Designing a minibinder against a Streptomyces DNA-binding protein

The target is a sigma factor-like helix-turn-helix DNA-binding protein from an unclassified Streptomyces.

Target sequence: MTTQQDARPAAVYRLFDEAGRVLYIGSAYDPARRCKAHRGKDWWPQVAGRSDEWHPSRTAAYLAETKAIRRERPPANRIDGPGAVCVMPTRRRRNPSSATYVLSGLAAHLEALESEPPEERARQLGELLDDVTLAIRRGRQRAVRQMREDDGLTYREISDRLGISFGRVRQILAEDLGSPSHSAVPQTIEG

Starting binder sequence: MLILVVQASYVDKKGTYHFEEYWFPLKDGKLSKKQERYLRRILSRVYREAKSPPEIDIFEERV

Here is the predicted structure of the unmutated complex.
């Protein structure tokens, strides 16, 4: 088997402090498990966040890790210290609505655009509007599709529950929201 | 101690999958103004980088 292990995805992970500064960069097939091994390090109490960037192979992840460490110079990659025990948070509670925090992040982005020249601001706002609109349309379509397919509701029942017209329900379900319409997939001649 | 955990999963415009997780200690059940500004910057970046709508999960954890 020449490449089977190389085809397994692996991540470059970064650990951040509470100010967003990168403390440590590593790579692993299972970054969450690998991060638990760092819990005994002296610098672990500073960790306030983690990101995983997934690559198609361990070799690709290793190359990306090496470049990232060289470029970003995280301090803990040089530190050789005895461990300190920290409790890592786990998901325990409810799934809260994220809408308030999502809207806060969007609002901050909109405020940052106020410093751009008007032409660039208008261009970026147009792109943002398009992206947000598409995301909302996809989410709404998924929800209505679940009401139809999983809950067995008729279009009229969906219309009544959502407070939208029957025709709008049909439109939502019919929206073509996403596939790239690349020429490599020709139109069918009949349905 | 109570913390707010923020998770983001998304595919960026180059097709790369990202998972991010942030931990915010809460005081009296609330984020500070500094923490709020940081969270706003994180989420703004995630939305800008994502090719498709990111999956955002936010929950509290007792430590």
């Amino acid at each position: 088997m020449t490449t089977q292990q190389d085809a397994r995805p692996a991540a470059v992970y970064r650990l951040f402090d509470e100010a967003g500064r990168v403390l440590y960069i590593g790579s692993a097939y299972d970054p969450a498990r690998r991060c638990k091994a760092h819990r005994g390090k002296d610098w672990w109490p500073q960790v306030a966040g983690r990101s995983d960037e997934w690559h198609p192979s361990r070799t690709a992840a290793y190359l990306a890790e090496t470049k990232a460490i060289r470029r970003e110079r995280p301090p803990a990659n040089r530190i050789d210290g005895p461990g300190a025990v920290c409790v890592m948070p786990t998901r325990r509670r409810r799934n809260p609505s994220s809408a308030t925090y999502v809207l806060s992040g969007l609002a901050a982005h909109l405020e940052a655009l106020e410093s751009e020249p008007p032409e660039e601001r208008a261009r970026q706002l147009g792109e943002l509007l398009d992206d947000v609109t598409l995301a909302i349309r996809r989410g709404r379509q998924r929800a209505v599709r679940q009401m139809r397919e999983d809950d067995g509701l008729t279009y009229r029942e969906i219309s009544d529950r959502l407070g939208i017209s029957f025709g709008r329900v049909r439109q939502i379900l019919a929206e073509d929201l996403g596939s790239p319409s690349h020429s490599a997939v020709p139109q069918t001649i009949e349905g | 101690m109570l913390i707010l955990v923020v998770q983001a999963s998304y595919v960026d415009k180059k097709g790369t999958y990202h998972f991010e997780e942030y931990w915010f200690p809460l005081k009296d059940g609330k984020l500070s103004k500094k923490q709020e500004r940081y969270l706003r910057r994180i989420l703004s970046r995630v939305y800008r980088e994502a090719k498709s709508p990111p999956e955002i999960d936010i929950f509290e954890e007792r430590v």

Every structure and binding outcome described here is a computational prediction, not a measurement.

1. The first candidate carries F19L, which exchanges an aromatic ring on the binder's second strand for a smaller aliphatic side chain. The starting design has no reliable placement on the target, so F19 has no assignable contacts. Compared with the start, the binder carrying F19L shows a loss of predicted affinity. It cannot be placed reliably either, which leaves the loss unexplained, and F19 stays.

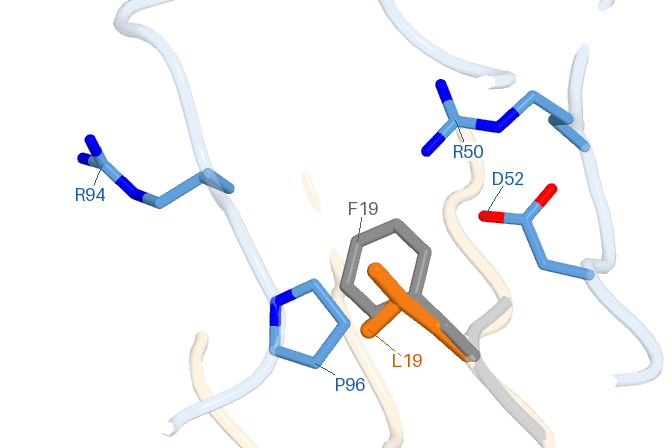
F19L near target R50, D52, R94 and P96, with the old binder overlaid on the new pose, the old side chain in gray, the new one in orange and target residues in blue. In every panel, a dashed line is a polar contact in that particular model; the description keeps to bonds found in a majority of the models.

2. This candidate combines F19A with E61D, which shortens an acidic side chain on the binder's third strand. Neither original residue has defined contacts. Taken together, the edits move predicted binding downward. The binder still lacks a dependable pose, and the loss cannot be assigned to either edit. The starting design remains the best design so far.

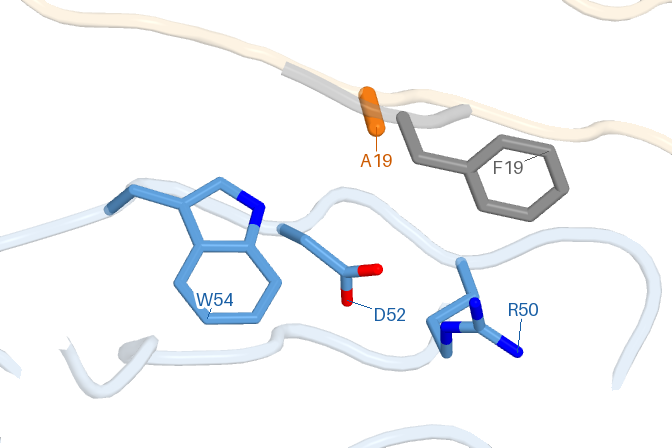
The binder's F19A edit, with target R50, D52 and W54.

3. Consider F59Q, which puts a polar amide on the binder's third strand in place of a ring whose contacts are likewise undefined. Relative to the best design so far, predicted affinity is raised. The binder can now be placed on the target, yet Q59 makes no persistent contact with it, so the benefit is presumably indirect. F59Q is carried forward.

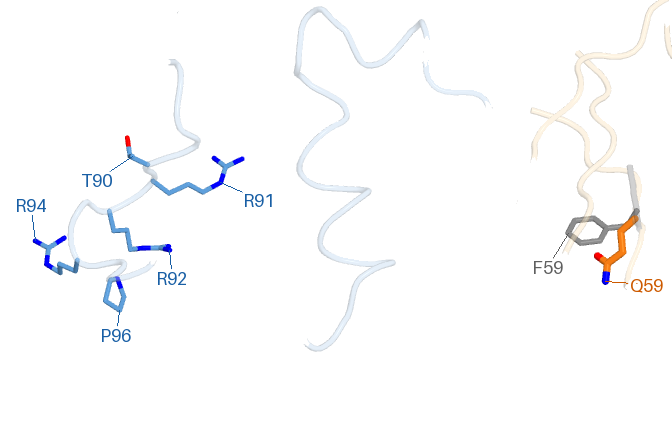
The binder's F59Q edit, with target T90, R91, R92, R94 and P96.

4. Y17F and E21W both alter the binder's second strand. Binder Y17 rests against target W54, binder E21 forms a salt bridge with target R50, and each pair is also hydrogen bonded backbone to backbone. The double edit is predicted to leave the binder far less able to bind the target. No reliable pose survives. Removing the tyrosine hydroxyl, or putting a bulky indole where a carboxylate meets arginine, may disturb the strand pairing, but the effects cannot be separated. Both edits are dropped.

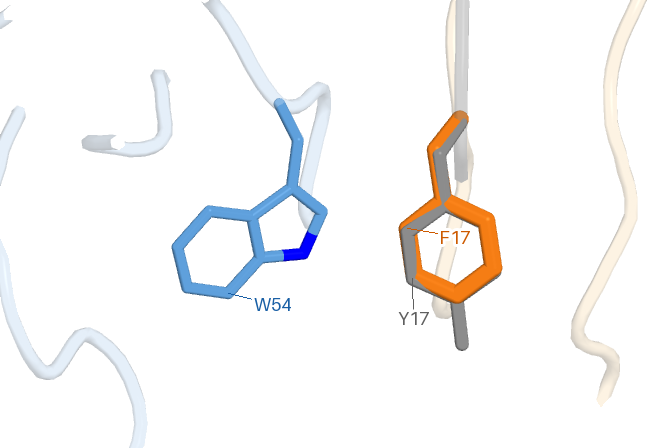
Y17F beside target W54, with the variant overlaid on the earlier design's pose.

5. F19T introduces a small, hydroxyl-bearing side chain. Binder F19 lies against target R50 and D52, and its backbone hydrogen bonds to that of D52. Under F19T, modelled binding is better. T19 keeps the backbone pairing and adds hydrogen bonds to target D52 and W54. The binder shifts, and its E21 salt bridge and W23 packing with target R50 are both lost. The new polar contacts appear to outweigh these losses, and threonine's preference for strands may also help. Neither leucine nor alanine offers a hydroxyl or beta branching. F19T is kept.

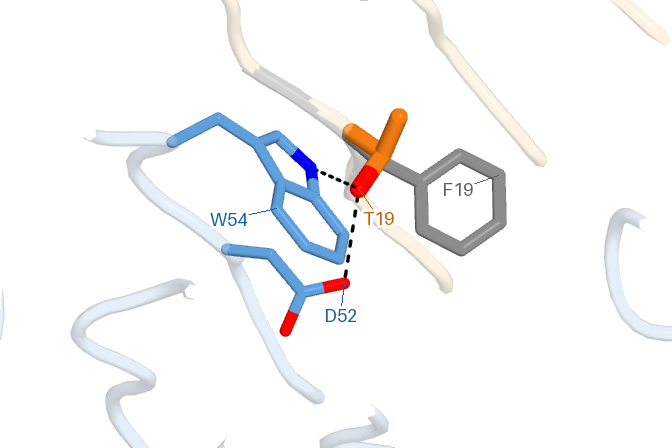
F19T beside target D52 and W54, with the old binder overlaid on the new pose.

6. Y22R and Y38R replace two binder tyrosines with arginine. Y22, on the second strand, touches target G49, while Y38, on the helix, lies against target A19 and G20. The computed verdict is that binding holds roughly steady. In a shifted pose, R22 touches target F16, and R38 rests against target E18 and hydrogen bonds to its backbone. The edits may each be neutral or may cancel each other, and neither is adopted from this candidate.

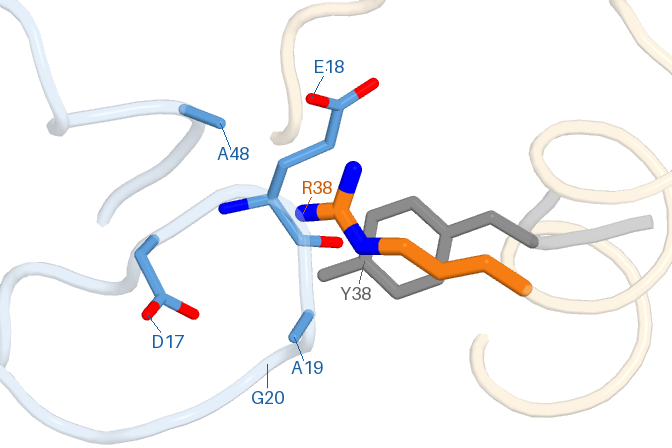
The binder's Y38R edit, with target D17, E18, A19, G20 and A48.

7. H18K changes a residue on the binder's second strand that sits against target E53. In comparison to the best design so far, this binder shows a loss of predicted affinity. K18 still touches E53 but forms no salt bridge, despite the opposite charges. Elsewhere, binder M1 and V5 now touch target V87 and P89, and binder Q7 hydrogen bonds to target R93, without making up the deficit. A flat ring may suit position 18 better than a flexible chain. The edit is rejected.

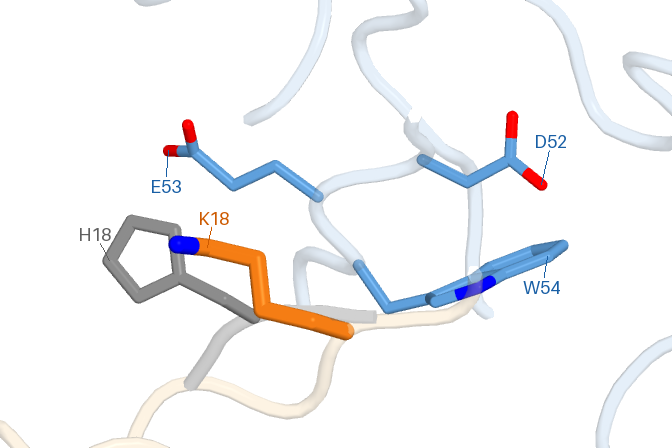
The binder's H18K edit, with target D52, E53 and W54.

8. R62Q removes a positive charge from the binder's third strand, where R62 has no lasting contact with the target. Predicted binding moves in neither direction to any clear degree. Q62 also finds no regular partner, and a new contact between binder M1 and target V87 brings no evident benefit. The charge here seems to matter little, and R62 is retained.

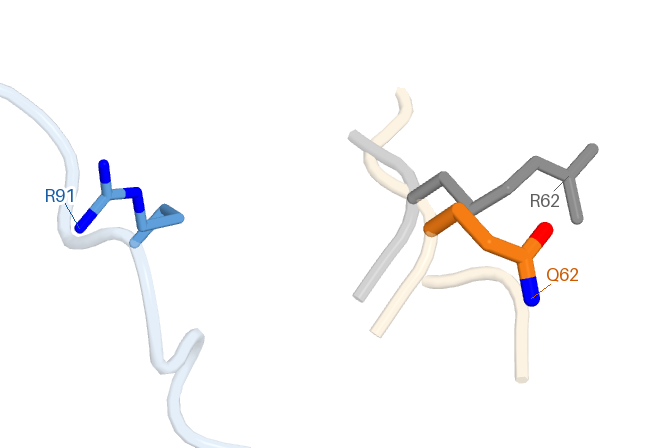
The binder's R62Q edit, with target R91.

9. Consider E20Q together with Y38R. Binder E20, on the second strand, touches target S51, and binder Y38 lies against target A19 and G20. Relative to the best design so far, computed affinity is raised. The pose adjusts, and Q20 keeps the contact with S51 while adding a hydrogen bond to it. R38 rests against target E18 and hydrogen bonds to the backbones of target E18 and A48. Both new side chains can donate hydrogen bonds, a plausible source of the gain, though this candidate does not separate their contributions. Both are carried forward.

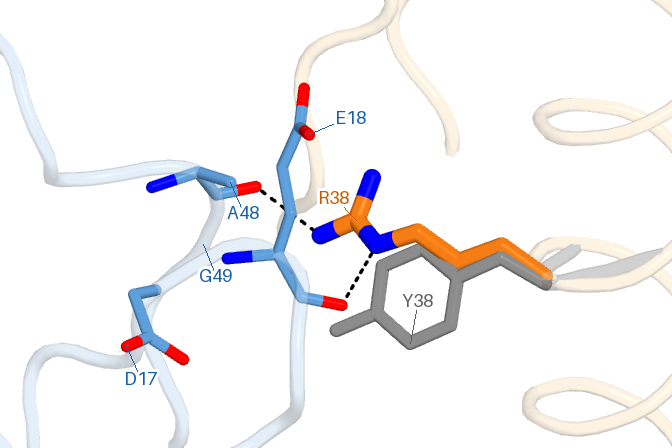
Y38R beside target D17, E18, A48 and G49, with the old binder overlaid on the new pose.

10. E55F places a hydrophobic ring on the binder's third strand, where E55 does not consistently touch the target. The variant is expected to be about as able to bind as the best design so far. Although the pose moves, F55 finds no stable contact, so its added nonpolar surface probably goes unused. E55 stays.

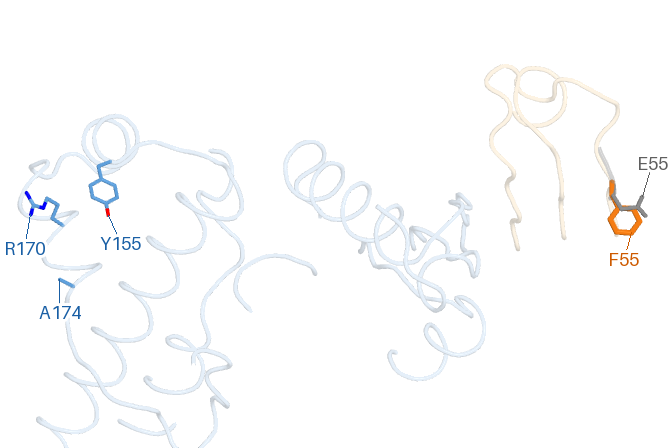
The binder's E55F edit, with target Y155, R170 and A174.

11. Y47E swaps a ring for a carboxylate on the binder's helix, at a position with no sustained target contact. Under Y47E, predicted binding is essentially unaffected. The binder repositions, but E47 engages the target no more than the tyrosine does, suggesting that this position contributes little to the interface. The edit is not kept.

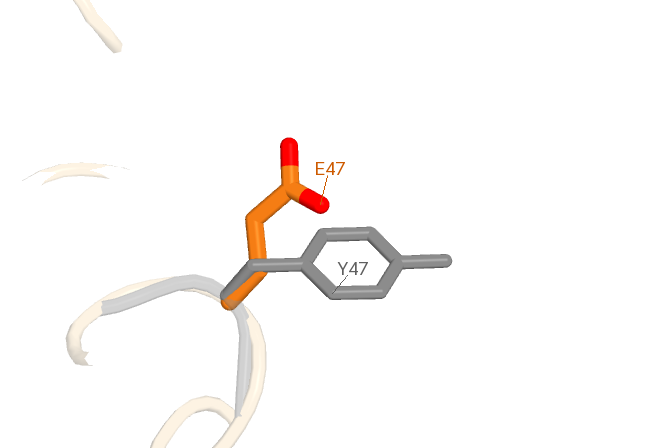
Y47E, with the old binder overlaid on the new pose and no target residue near enough to draw.

12. T19Y keeps a hydroxyl at binder position 19 but carries it on a large ring. T19 hydrogen bonds to target D52 and W54, in addition to pairing with the D52 backbone. The computed verdict is that binding is greatly worsened. In an altered pose, Y19 retains the backbone pairing and lies against target R50 and D52, much as phenylalanine does, but threonine's other hydrogen bonds are gone. The hydroxyl apparently helps only when held close to the strand. T19 remains.

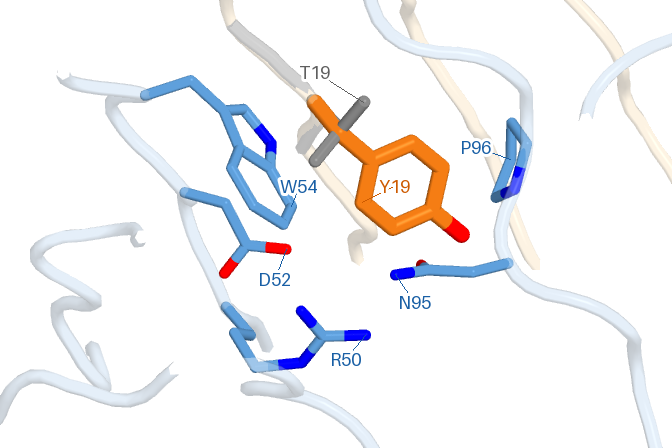
T19Y near target R50, D52, W54, N95 and P96, with the old binder overlaid on the new pose.

13. R41I puts a branched hydrophobic residue in the binder's helix, where R41 has no regular target partner. Compared with the best design so far, the binder carrying R41I shows a loss of modelled affinity. I41 has no such partner either, but the pose changes. Binder Q20 loses its hydrogen bond to target S51, and binder R38 loses both its packing against target E18 and its bond to the target A48 backbone. Isoleucine favors helices less than arginine does and may unsettle the turn that positions R38. R41 is retained.

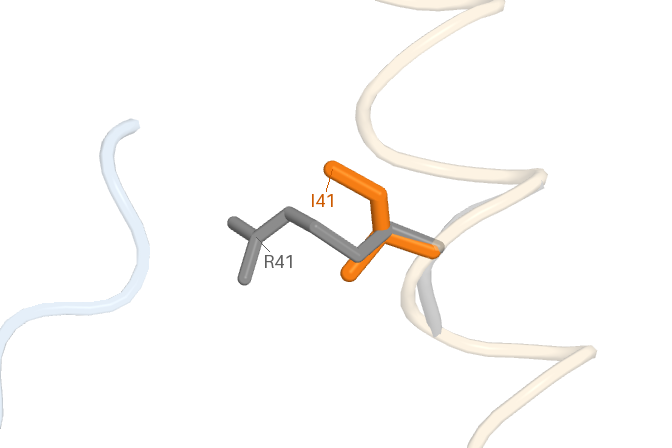
R41I, with the old binder overlaid on the new pose and no target residue within drawing distance.

14. H18Y offers a larger aromatic side chain where binder H18 sits against target E53. The direction of predicted binding is upward. With some movement of the binder, Y18 lies against the same glutamate and gains no new partner. A broader ring may cover E53 more effectively, which would fit the order of tyrosine over histidine over lysine, although the contacts alone do not establish this. H18Y is carried forward.

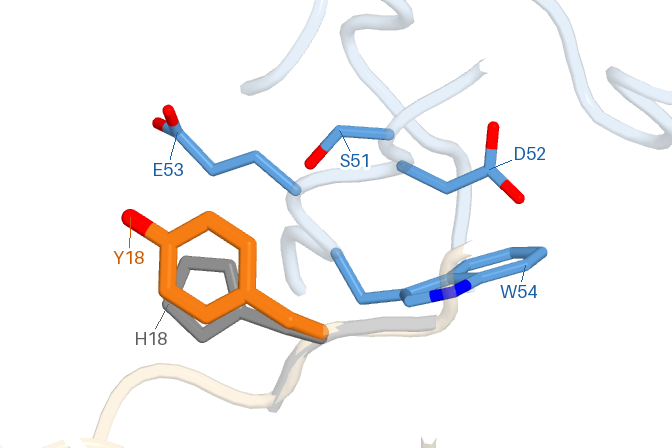
The binder's H18Y edit, with target S51, D52, E53 and W54.

15. Consider R38Y, which restores the original helix residue while leaving binder Q20 in place. R38 touches target E18 and hydrogen bonds to the backbones of target E18 and A48. Relative to the best design so far, predicted affinity is sharply lowered. In a displaced pose, Y38 touches target E18 and G20 and bonds to the backbone of target D17, but the link to A48 is absent. This candidate isolates position 38 and suggests that arginine's reach and multiple donors let it bridge a target loop and strand as tyrosine does not. R38 stays.

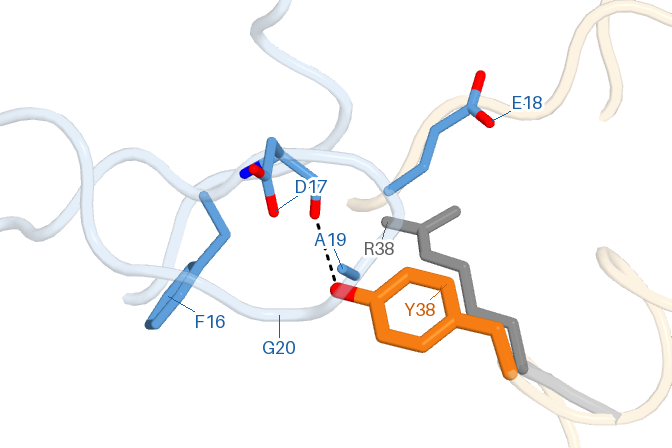
R38Y beside target F16, D17, E18, A19 and G20, with the old binder overlaid on the new pose.

16. Y17W enlarges the binder residue that rests against target W54 and pairs with its backbone. The edit is predicted to leave the binder about equally able to bind the target. W17 preserves both interactions, so the larger ring seems to be tolerated without adding anything. Y17 is retained.

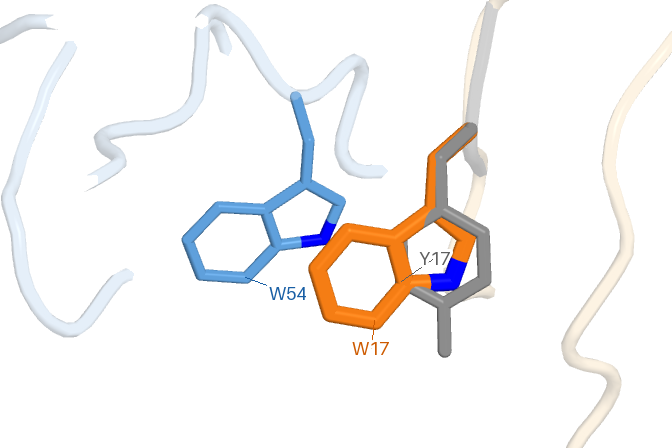
The binder's Y17W edit, with target W54.

17. E21Q neutralizes a charge on the binder's second strand, and R38E reverses one on its helix. E21 pairs with target R50 through the backbone, while R38 touches target E18 and bridges the backbones of target E18 and A48. Under these edits, modelled binding is far worse. The pose shifts, with Q21 keeping its backbone pairing and E38 left without a stable contact. A carboxylate cannot donate hydrogen bonds as arginine does and may be repelled by target D17 and E18. That reading agrees with R38Y, although a contribution from E21Q cannot be excluded. Both edits are discarded.

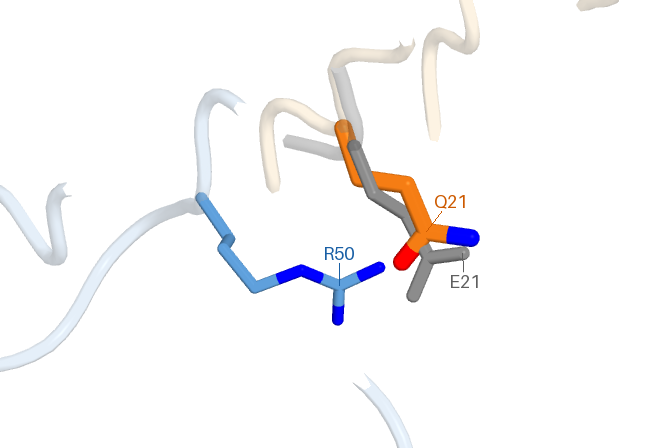
The binder's E21Q edit, with target R50.

The best design overall is candidate 14, which carries H18Y, F19T, E20Q, Y38R and F59Q. It is predicted to bind far better than the starting design, and its interface is modelled with confidence.

Final binder sequence: MLILVVQASYVDKKGTYYTQEYWFPLKDGKLSKKQERRLRRILSRVYREAKSPPEIDIQEERV

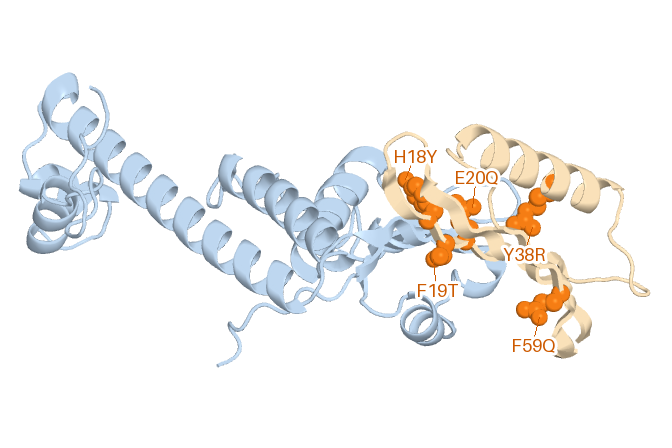
The final complex, with the target in pale blue, the binder in pale orange and the side chains that differ from the start as orange spheres.

For this target, the predictions favor a binder whose second strand pairs with the target strand running from A48 to W54. Binder positions 17, 19, 21 and 23 hydrogen bond through their backbones to target W54, D52, R50 and A48, respectively. Along this binder strand, tyrosine or tryptophan suits position 17, against target W54, and tyrosine is the best residue tried at 18, against target E53. Position 19 favors threonine, whose short polar side chain can bond to target D52 and W54. Glutamine at 20 bonds to target S51, though its benefit is never tested alone. Binder W23, which is never edited, supplies a broad ring against target W44, V47, A48 and G49. On the binder's helix, position 38 favors arginine, linking the backbones of target E18 and A48.

The predictions disfavor lysine at binder position 18, aromatic or purely nonpolar residues at 19 and tyrosine at 38, as well as the pairs Y17F with E21W and E21Q with R38E. Away from the contacts, the edits at binder positions 47, 55 and 62 make little computed difference, but such positions are not all free to vary: the predictions favor glutamine over phenylalanine at 59 and arginine over isoleucine at 41.